# Antibody substitutions against a Microcystis HMA domain-containing protein

The target is an HMA domain-containing protein from Microcystis.

Target sequence: MLVFSYKVTEVTTMTITLKVPSIACEGCANTITKAINNQQPAAQISVDVANKIVTVETTASRAEIAQWISEVGHTVESGSES

Starting antibody Fv, with VH and VL each numbered sequentially: VH: QVQLVQSGAEVKKPGSSVKVSCKASGGTSKYYAISWVRQAPGQGLEWMGWINRFVGTPNYAQKFQGRVIITADESSNTAYMELNSLKSEDTAVYYCAKSIDLSTPTTITIRPDALDIWGQGTMVTVSS VL: DIVLTQTPLSLPVSLGDQASISCRSSQSVLNSFGNNRLHWYLQKPGQSPKLLIYKVSNRASGVPDRFSGSGSGTDFTLKISRVEAEDLGVYFCSQIGFLGRLTFGAGTKLELK

This is the structural model for those sequences.
Amino acid sequence: MLVFSYKVTEVTTMTITLKVPSIACEGCANTITKAINNQQPAAQISVDVANKIVTVETTASRAEIAQWISEVGHTVESGSES
Amino acid sequence: QVQLVQSGAEVKKPGSSVKVSCKASGGTSKYYAISWVRQAPGQGLEWMGWINRFVGTPNYAQKFQGRVIITADESSNTAYMELNSLKSEDTAVYYCAKSIDLSTPTTITIRPDALDIWGQGTMVTVSS
Amino acid sequence: DIVLTQTPLSLPVSLGDQASISCRSSQSVLNSFGNNRLHWYLQKPGQSPKLLIYKVSNRASGVPDRFSGSGSGTDFTLKISRVEAEDLGVYFCSQIGFLGRLTFGAGTKLELK
């Protein structure tokens, strides 16, 4: 299980930050957003296209988020948890 | 500027369902959520849920879980809210509203936020 | 989960007065993206609500500079420097918590004495 947020219930909610170097444009951000929200409808997502960073507030694990991004053809860099 | 136009007023019997539409038109915003908010006569605002029109998957307020169905049809730019098993306390004006689009050319943000454009409201009266 | 408490519930004023409306949250409204997603709306009689202030202090398009918002943590304030007739109505604060759950304060009715 992953890092707890400051707002805790029985369900663990966390902010996950991923470096995704394959992001090049708005289309990449849209594809990644769809991939995550299809699995986690309540996830709140921000994609910084210039810096190639995906930030997600979710109950899913970092590994799950990274896997879903990989499944749509994007590369997730090994990184720290947030 | 995006405009939201809702379907007309409805009178319903207890135990029935109502489906309110919210058609978006105009503007250049791409990345926004539609929220549904109701207001009983003389009362405050009560959030019911939101939908990301881009993904089409809704999120519901706990109070309405199991009774409300929120959907979106991207091809017609229309969101829908259906409330089932109506009771007299469901008599209210039902609003749709879009979240402010905080995306920039370099950052795409898809999450609910401030509600910057509101529909005109749909009065739903539940009486026998 | 977050309860927003507005005070006062009714605020009688004369035109030209300064007005101040408080919104207190039961817990911090700072979200995981680093924003206080605390917003203010005005609803005039027979109209839909209209966004006034978003993220504590940012005026929405077309909102006069006599409106200002401030606060942090759990305590937030909307101020009107000189009340005009068009400012009368009910003011609501709102917040957006984890997983996008919105709540509203009960409202403050700004009305003439």

Every structure and binding outcome here comes from computer prediction rather than measurement.

## CDR-H2 and the surrounding loops

The starting design has no reliable placement on the target, so none of its residues has a known partner. What happens with VH Y31F + VH I110F + VL F33G + VL L99M, spread over CDR-H1, H3, L1 and L3?

The variant ranks about the same and still finds no definite position, leaving no contacts to interpret. The starting sequence remains the working design.

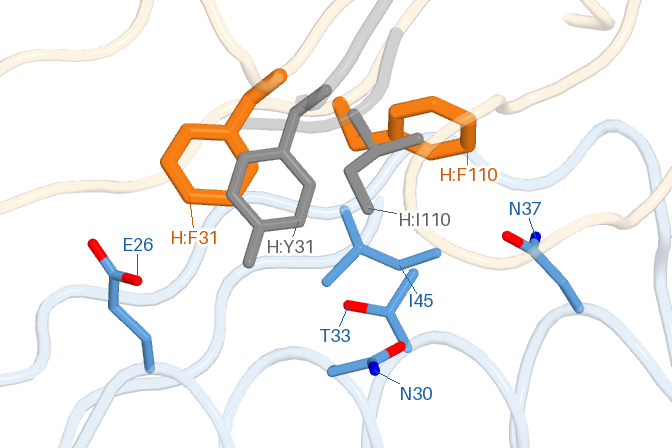
VH I110F and VH Y31F near target E26, N30, T33, N37 and I45, with old side chains in gray, new ones in orange and target residues in blue. The close-ups each come from a single predicted structure, whose polar contacts are dashed; the text goes by what most predictions agree on, which may be fewer bonds.

VH T57, in CDR-H2, likewise has no assigned partner. What does VH T57I do on its own?

Predicted affinity increases greatly, and this becomes the working design. A defined complex appears, with VH I57 against target N37, on a helix, and P41, in the loop beyond. Replacing a hydroxyl with a larger nonpolar group probably lets the side chain settle against the proline ring.

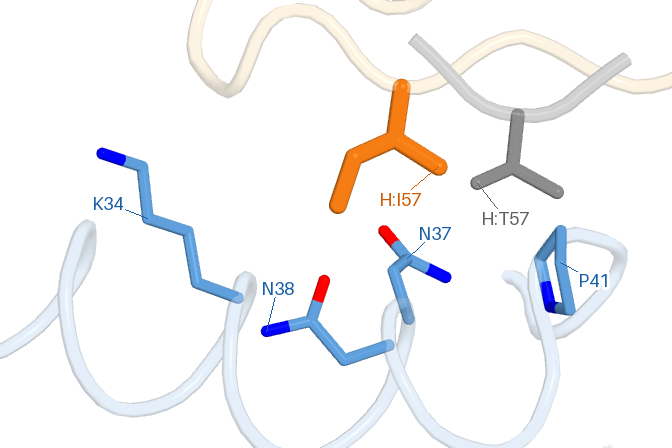
VH T57I beside target K34, N37, N38 and P41.

In this complex, VH N52 grazes target T33 and N37, while VH T109 in CDR-H3 rests on and hydrogen-bonds to target S46. How does VH N52L + VH T109S fare?

It ranks far worse and is dropped. The antibody no longer docks convincingly. Serine keeps a hydroxyl whereas leucine gives up a polar amide, which makes VH N52L a plausible cause, but the pair is not separated.

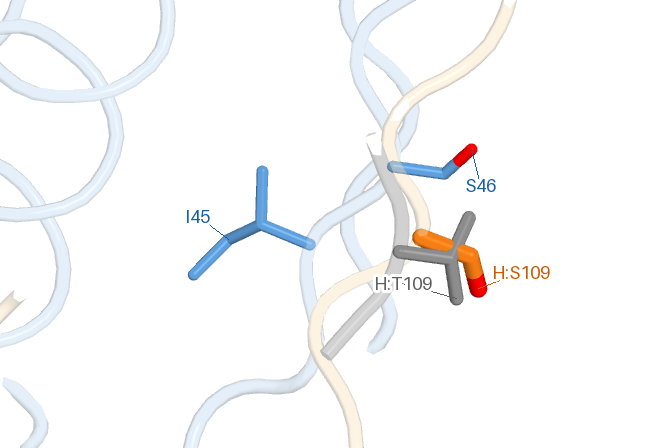
VH T109S beside target I45 and S46.

VH I57 contacts target N37 and P41. In CDR-L1, VL S32 hydrogen-bonds to target E57 and, through backbone, to T15. What follows from VH I57T + VL S32T?

The variant is expected to be a much weaker binder, with no dependable placement, and the working design stands. Restoring the starting threonine at VH 57 probably suffices to explain this, so little can be concluded about VL S32T.

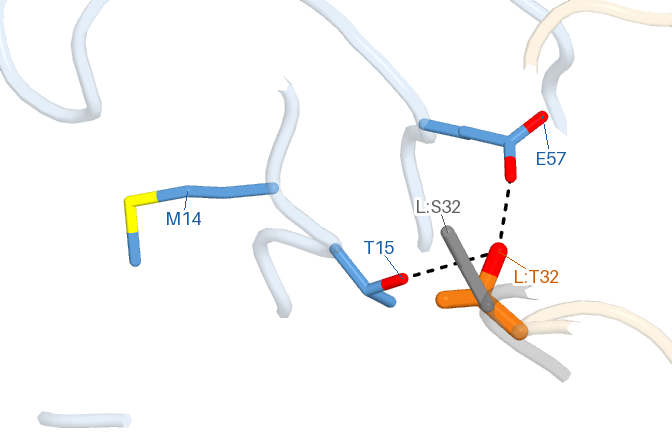
VL S32T beside target M14, T15 and E57.

Valine is also nonpolar and branched, but one carbon smaller than isoleucine. What does VH I57V do at the contact with target N37 and P41?

It underperforms in silico, so isoleucine stays. Valine reaches the same partners, and VH I110 even gains a backbone hydrogen bond with target I45. The contacts alone do not explain the decline, though the smaller side chain may fill the space less well.

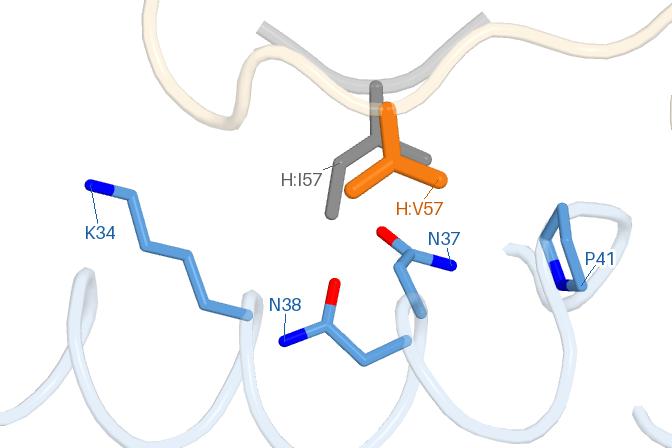
VH I57V beside target K34, N37, N38 and P41.

## CDR-L3 and the heavy-chain contacts

VH T106 in CDR-H3 lies against target A50 and shares a backbone hydrogen bond with V49. VL F98 in CDR-L3 covers target E57, T58 and T59. What comes of VH T106G + VL F98L?

Predicted affinity decreases, and the pair is set aside. Glycine keeps the backbone bond but loses target A50, while leucine only brushes its neighbours. VH F54 leaves target E26, although VL R37 gains a hydrogen bond to target Q44 and VL L99 reaches target T13. Lost packing and glycine's flexibility may both contribute.

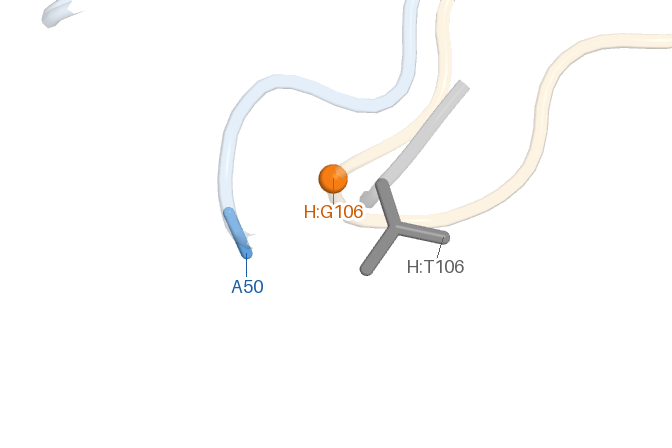
VH T106G beside target A50.

VH F54 in CDR-H2 lies across target E26, A29 and N30, with a backbone hydrogen bond to N30. With VL F98 still on target E57 to T59, how does VH F54V + VL F98L compare?

This pair ranks better and becomes the working design. VH V54 only skims target N30, and VL L98 rests on target T13. VH I57 gains target K34, VH I108 gains A29 and VL L99 gains T13, while VH V55 loses target T33 and VL F33 loses E57. Removing the rings may let the loops reseat. Since VL F98L appears in both rounds, its heavy-chain companion evidently matters.

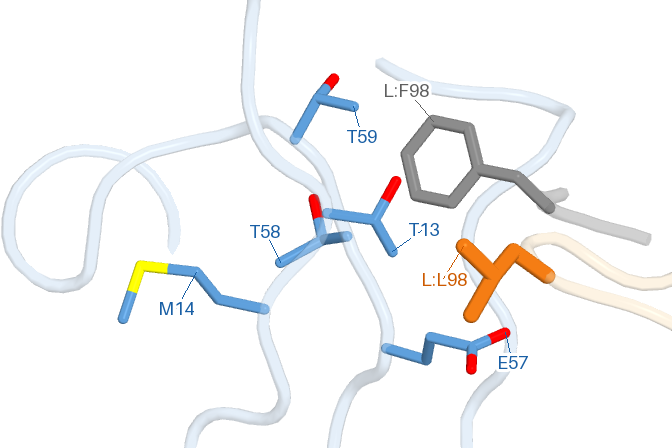
VL F98L beside target T13, M14, E57, T58 and T59.

VL S32 now touches target T15 and hydrogen-bonds to E57. VL L99 sits against target T13, A42 and E57, with a backbone bond to E57. What is the effect of VL S32R + VL L99I?

The variant underperforms badly in silico and is discarded. Arginine bonds to target T15 rather than pairing with acidic E57, and isoleucine makes only glancing contacts. VH I108 also loses target A29, despite gains at VH V55 and VL L98. Losing the hydrogen bonds to target E57 is a likely cost.

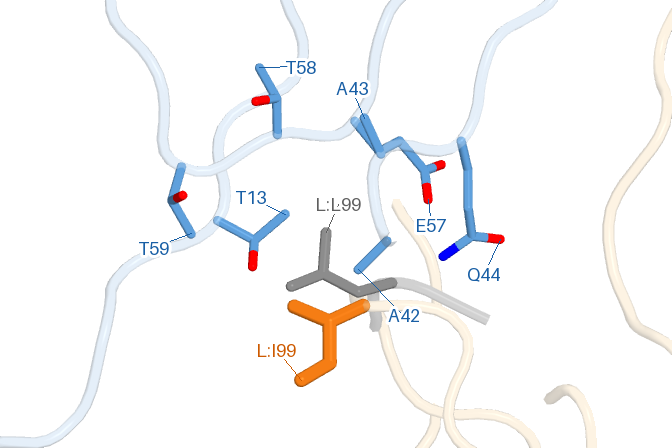
VL L99I among target T13, A42, A43, Q44, E57, T58 and T59.

VH W50 only grazes target Q44, whereas VH I57 contacts target K34, N37, N38 and P41. Where does VH W50S + VH I57L lead?

Predicted affinity decreases sharply, no reliable complex forms, and the working design is kept. Tryptophan may support the surrounding loops despite its faint target contact, and leucine branches differently from isoleucine. Either substitution could be responsible.

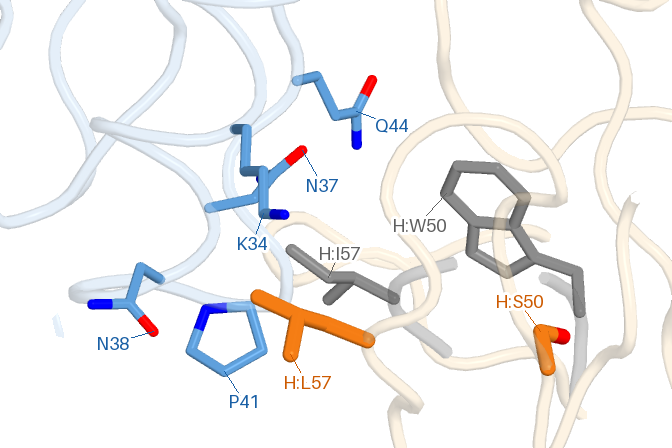
VH I57L and VH W50S with target K34, N37, N38, P41 and Q44.

## CDR-H3 along the target strand

VH T107 touches target D48, and VH I108 lies on target E26 and A29 while pairing its backbone with V47. VL S32 meets target T15 and E57, and VL L98 meets T13. What does VH T107S + VH I108L + VL S32V + VL L98W do?

It is expected to be a weaker binder and is not kept. VH S107 hydrogen-bonds to target S46, VH L108 retains target A29 and V47 but loses E26, and VL W98 finds no partner beyond target T13. VL V32, lacking a hydroxyl, has no lasting contact. That loss is a reasonable suspect, though not isolated.

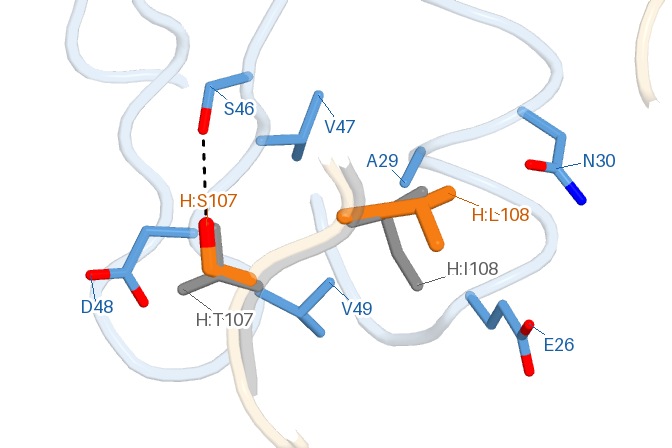
VH I108L and VH T107S with target E26, A29, N30, S46, V47, D48 and V49.

VH I57 spans target K34, N37, N38 and P41, and VH I108 has its side chain on target E26 and A29. How do the isomeric swaps VH I57L + VH I108L perform?

They rank worse, and both isoleucines stay. VH L57 loses target P41, and VH L108 loses target A29 while keeping its backbone bond. VL F33 gains target E57 as VL S32 slips off T15. Shape probably matters, since size and hydrophobicity hardly change. The complex does survive, pointing to VH W50S as a contributor to the earlier collapse.

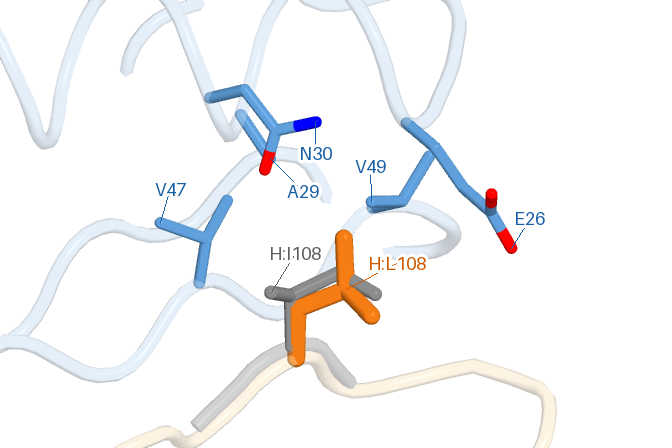
VH I108L beside target E26, A29, N30, V47 and V49.

VH T109 both touches and hydrogen-bonds to target S46. What happens with VH T109I alone?

Predicted affinity decreases, so threonine is retained. Isoleucine still touches target S46, but its side chain cannot hydrogen-bond. VH I108 loses target A29, VL S32 loses T15, and VL L99 trades T13 for T59. A larger nonpolar group seems to suit this polar strand position poorly and to displace other contacts.

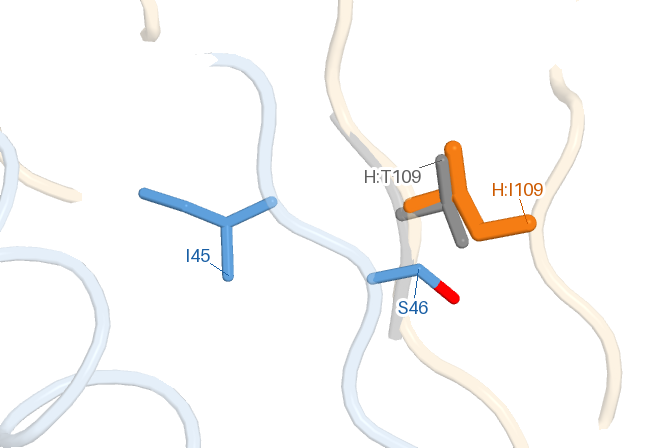
VH T109I beside target I45 and S46.

VH I108 rests on target E26 and A29, and VH P112 brushes target Q44. VL F33 touches target T55, and VL L99 meets target T13, A42 and E57. What results from VH I108L + VH P112V + VL F33P + VL L99F?

The variant ranks far worse and is dropped. VH L108 again misses target A29, VL P33 disengages, and VL F99 shifts to target Q40, A42 and T59, giving up the E57 bond. New backbone bonds from VH V112 to target Q44 and VH I110 to target I45 do not compensate. The disrupted light-chain contacts may explain much of the decline.

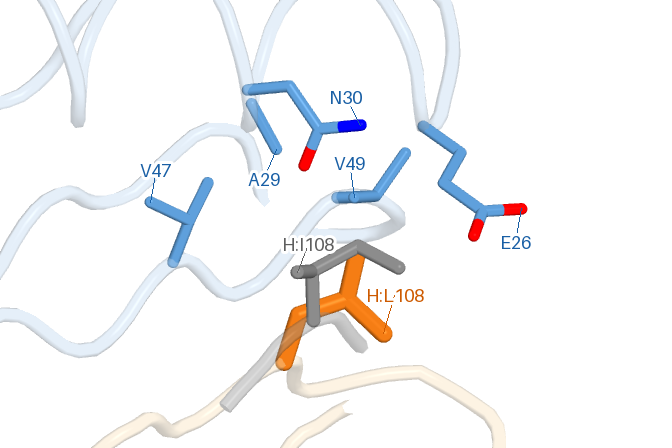
VH I108L with target E26, A29, N30, V47 and V49.

VH N59 in CDR-H2 lies against target A42, and VH T109 bonds to target S46. How does VH N59E + VH T109V compare?

It is expected to be a far weaker binder and cannot be placed with confidence, so the working design holds. Valine, like isoleucine, makes VH 109 nonpolar, while glutamate brings charge to a nonpolar target loop. Both are plausible penalties.

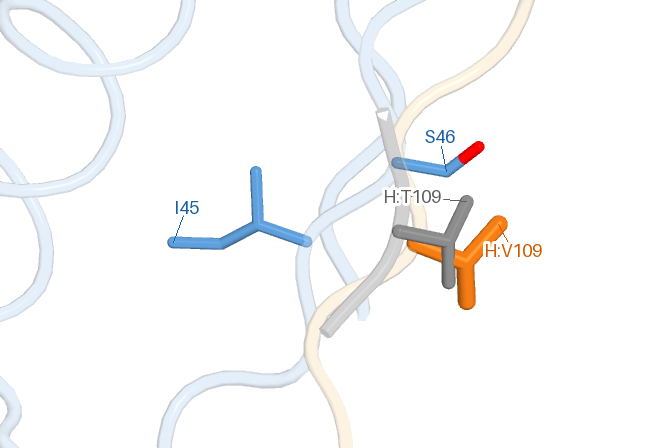
VH T109V beside target I45 and S46.

## The loops facing the helix and sheet

VH V55 touches target K34, and VH T106 meets target V49 and A50. VH L115 and VL V56 have no persistent target partners. What does VH V55T + VH T106D + VH L115F + VL V56I bring?

It outperforms the working design in silico and replaces it. VH T55 adds target T33, VH D106 preserves the existing contacts, and the other two remain off the target. VH V54 gains target N30 and VL F33 gains E57, while VH I57 loses P41, VH R111 loses Q44 and VL S32 loses T15. Threonine may suit the polar helix face, but these mixed changes single out no cause.

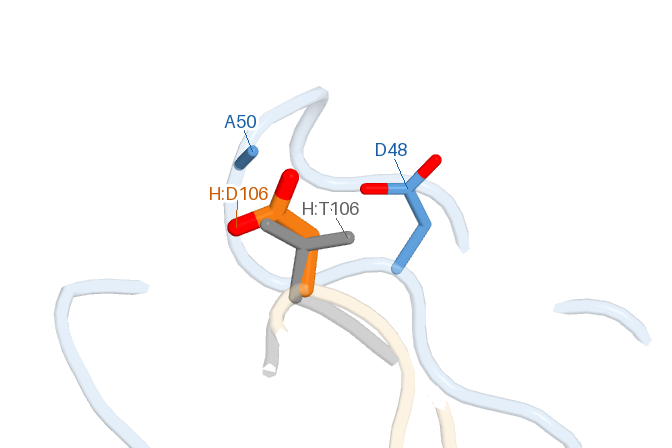
VH T106D beside target D48 and A50.

VH V54 now rests on target N30, and VH T109 still hydrogen-bonds to target S46. What is the outcome of VH V54S + VH T109S?

Predicted affinity increases, and both are carried forward. VH S54 hydrogen-bonds to target N30, while VH S109 touches target S46 without the former bond. VL S32 gains a hydrogen bond to target T15 and VL F33 reaches S46, though VH T107 loses target D48. Small polar residues appear to fit both sites, even if the credit cannot be divided. This also strengthens the earlier suspicion of VH N52L.

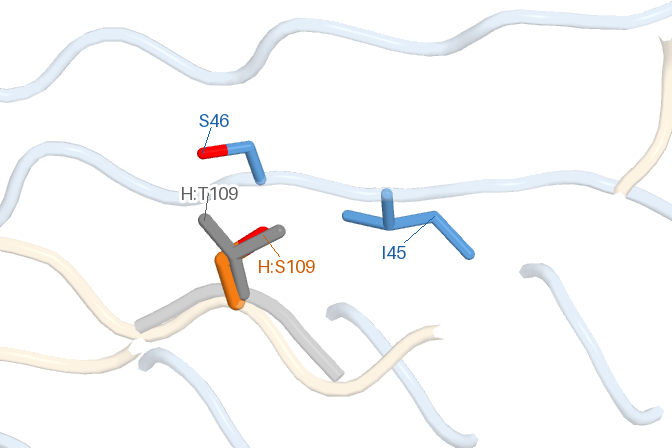
VH T109S with target I45 and S46.

VH Y31 in CDR-H1 makes no consistent target contact, whereas VL F33 covers target Q44, I45, S46, T55 and E57. What follows from VH Y31G + VL F33Y?

The variant ranks far worse, loses its defined placement and is set aside. The added hydroxyl may crowd the sheet, or glycine may loosen CDR-H1. This round cannot distinguish the two.

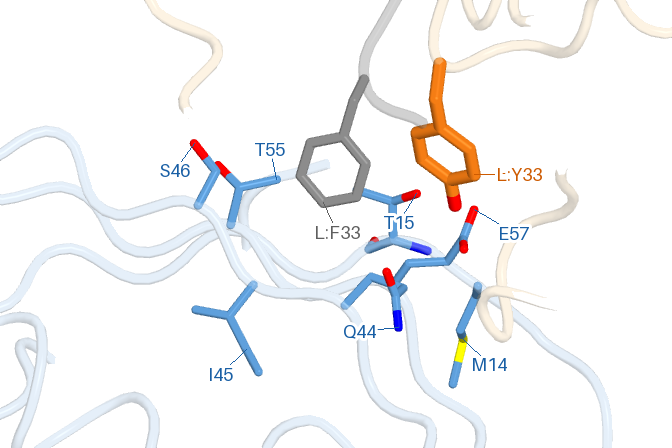
VL F33Y, laid onto the earlier design's pose, with target M14, T15, Q44, I45, S46, T55 and E57.

VH T107 makes only light contact with target S46, V47 and D48. What does VH T107P do?

Predicted affinity decreases steeply, no convincing complex remains, and threonine stays. Proline restricts the backbone and lacks an amide hydrogen. Between VH D106 and VH I108, whose backbones bond to the target, it probably distorts that pairing.

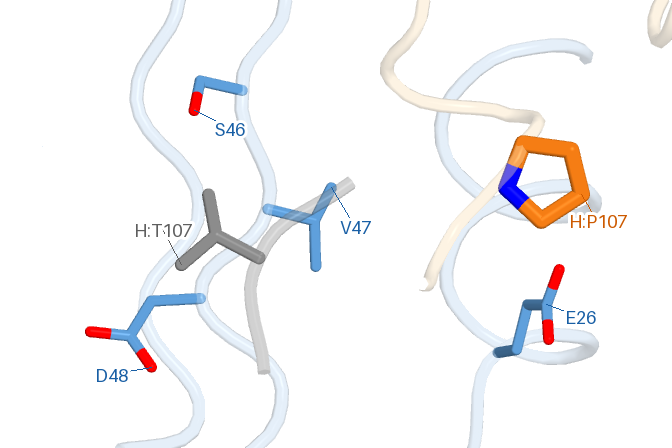
VH T107P, laid onto the earlier design's pose, with target E26, S46, V47 and D48.

## What this target wants

The best design carries VH F54S + V55T + T57I + T106D + T109S + L115F and VL V56I + F98L. It ranks far better than the start and has a confidently predicted interface.

Final sequence: VH: QVQLVQSGAEVKKPGSSVKVSCKASGGTSKYYAISWVRQAPGQGLEWMGWINRSTGIPNYAQKFQGRVIITADESSNTAYMELNSLKSEDTAVYYCAKSIDLSTPDTISIRPDAFDIWGQGTMVTVSS VL: DIVLTQTPLSLPVSLGDQASISCRSSQSVLNSFGNNRLHWYLQKPGQSPKLLIYKISNRASGVPDRFSGSGSGTDFTLKISRVEAEDLGVYFCSQIGLLGRLTFGAGTKLELK

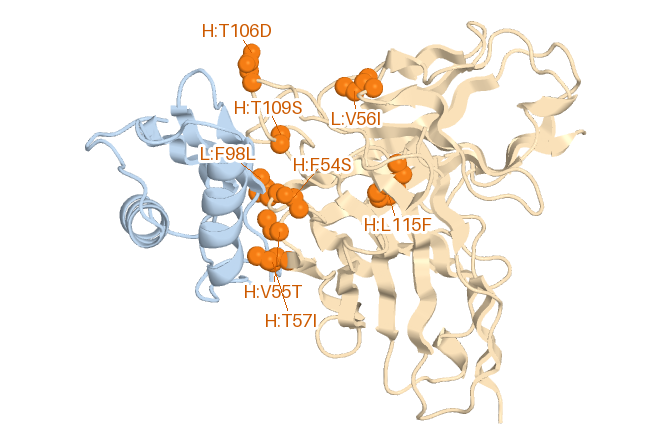
The whole final complex, with the target in pale blue, the binder in pale orange and side chains that differ from the start as orange spheres.

Along the target helix and following loop, the predictions favor isoleucine at VH 57, against target K34, N37, N38 and P41. This is the clearest single gain. Small polar residues accompany it, with VH S54 on target N30, VH T55 on T33 and K34, and VH N59 on P41 and A42.

In CDR-H3, they favor backbone pairing of VH 106 and 108 with target V49 and V47, isoleucine at VH 108 to reach both target E26 and A29, and serine or threonine at VH 109 facing target S46. VH R111 adds contact with target Q44.

In the light chain, they favor serine at VL 32 for hydrogen bonds to target T15 and E57, phenylalanine at VL 33 across the sheet, and leucines at VL 98 and 99 near target T13 and E57.

The predictions most directly disfavor proline at VH 107, isoleucine at VH 109, and threonine or valine at VH 57. On weaker evidence from combined substitutions, they also argue against leucine at VH 57 or 108 and against replacing VH W50, VH N52, VL S32, VL F33 or VL L99.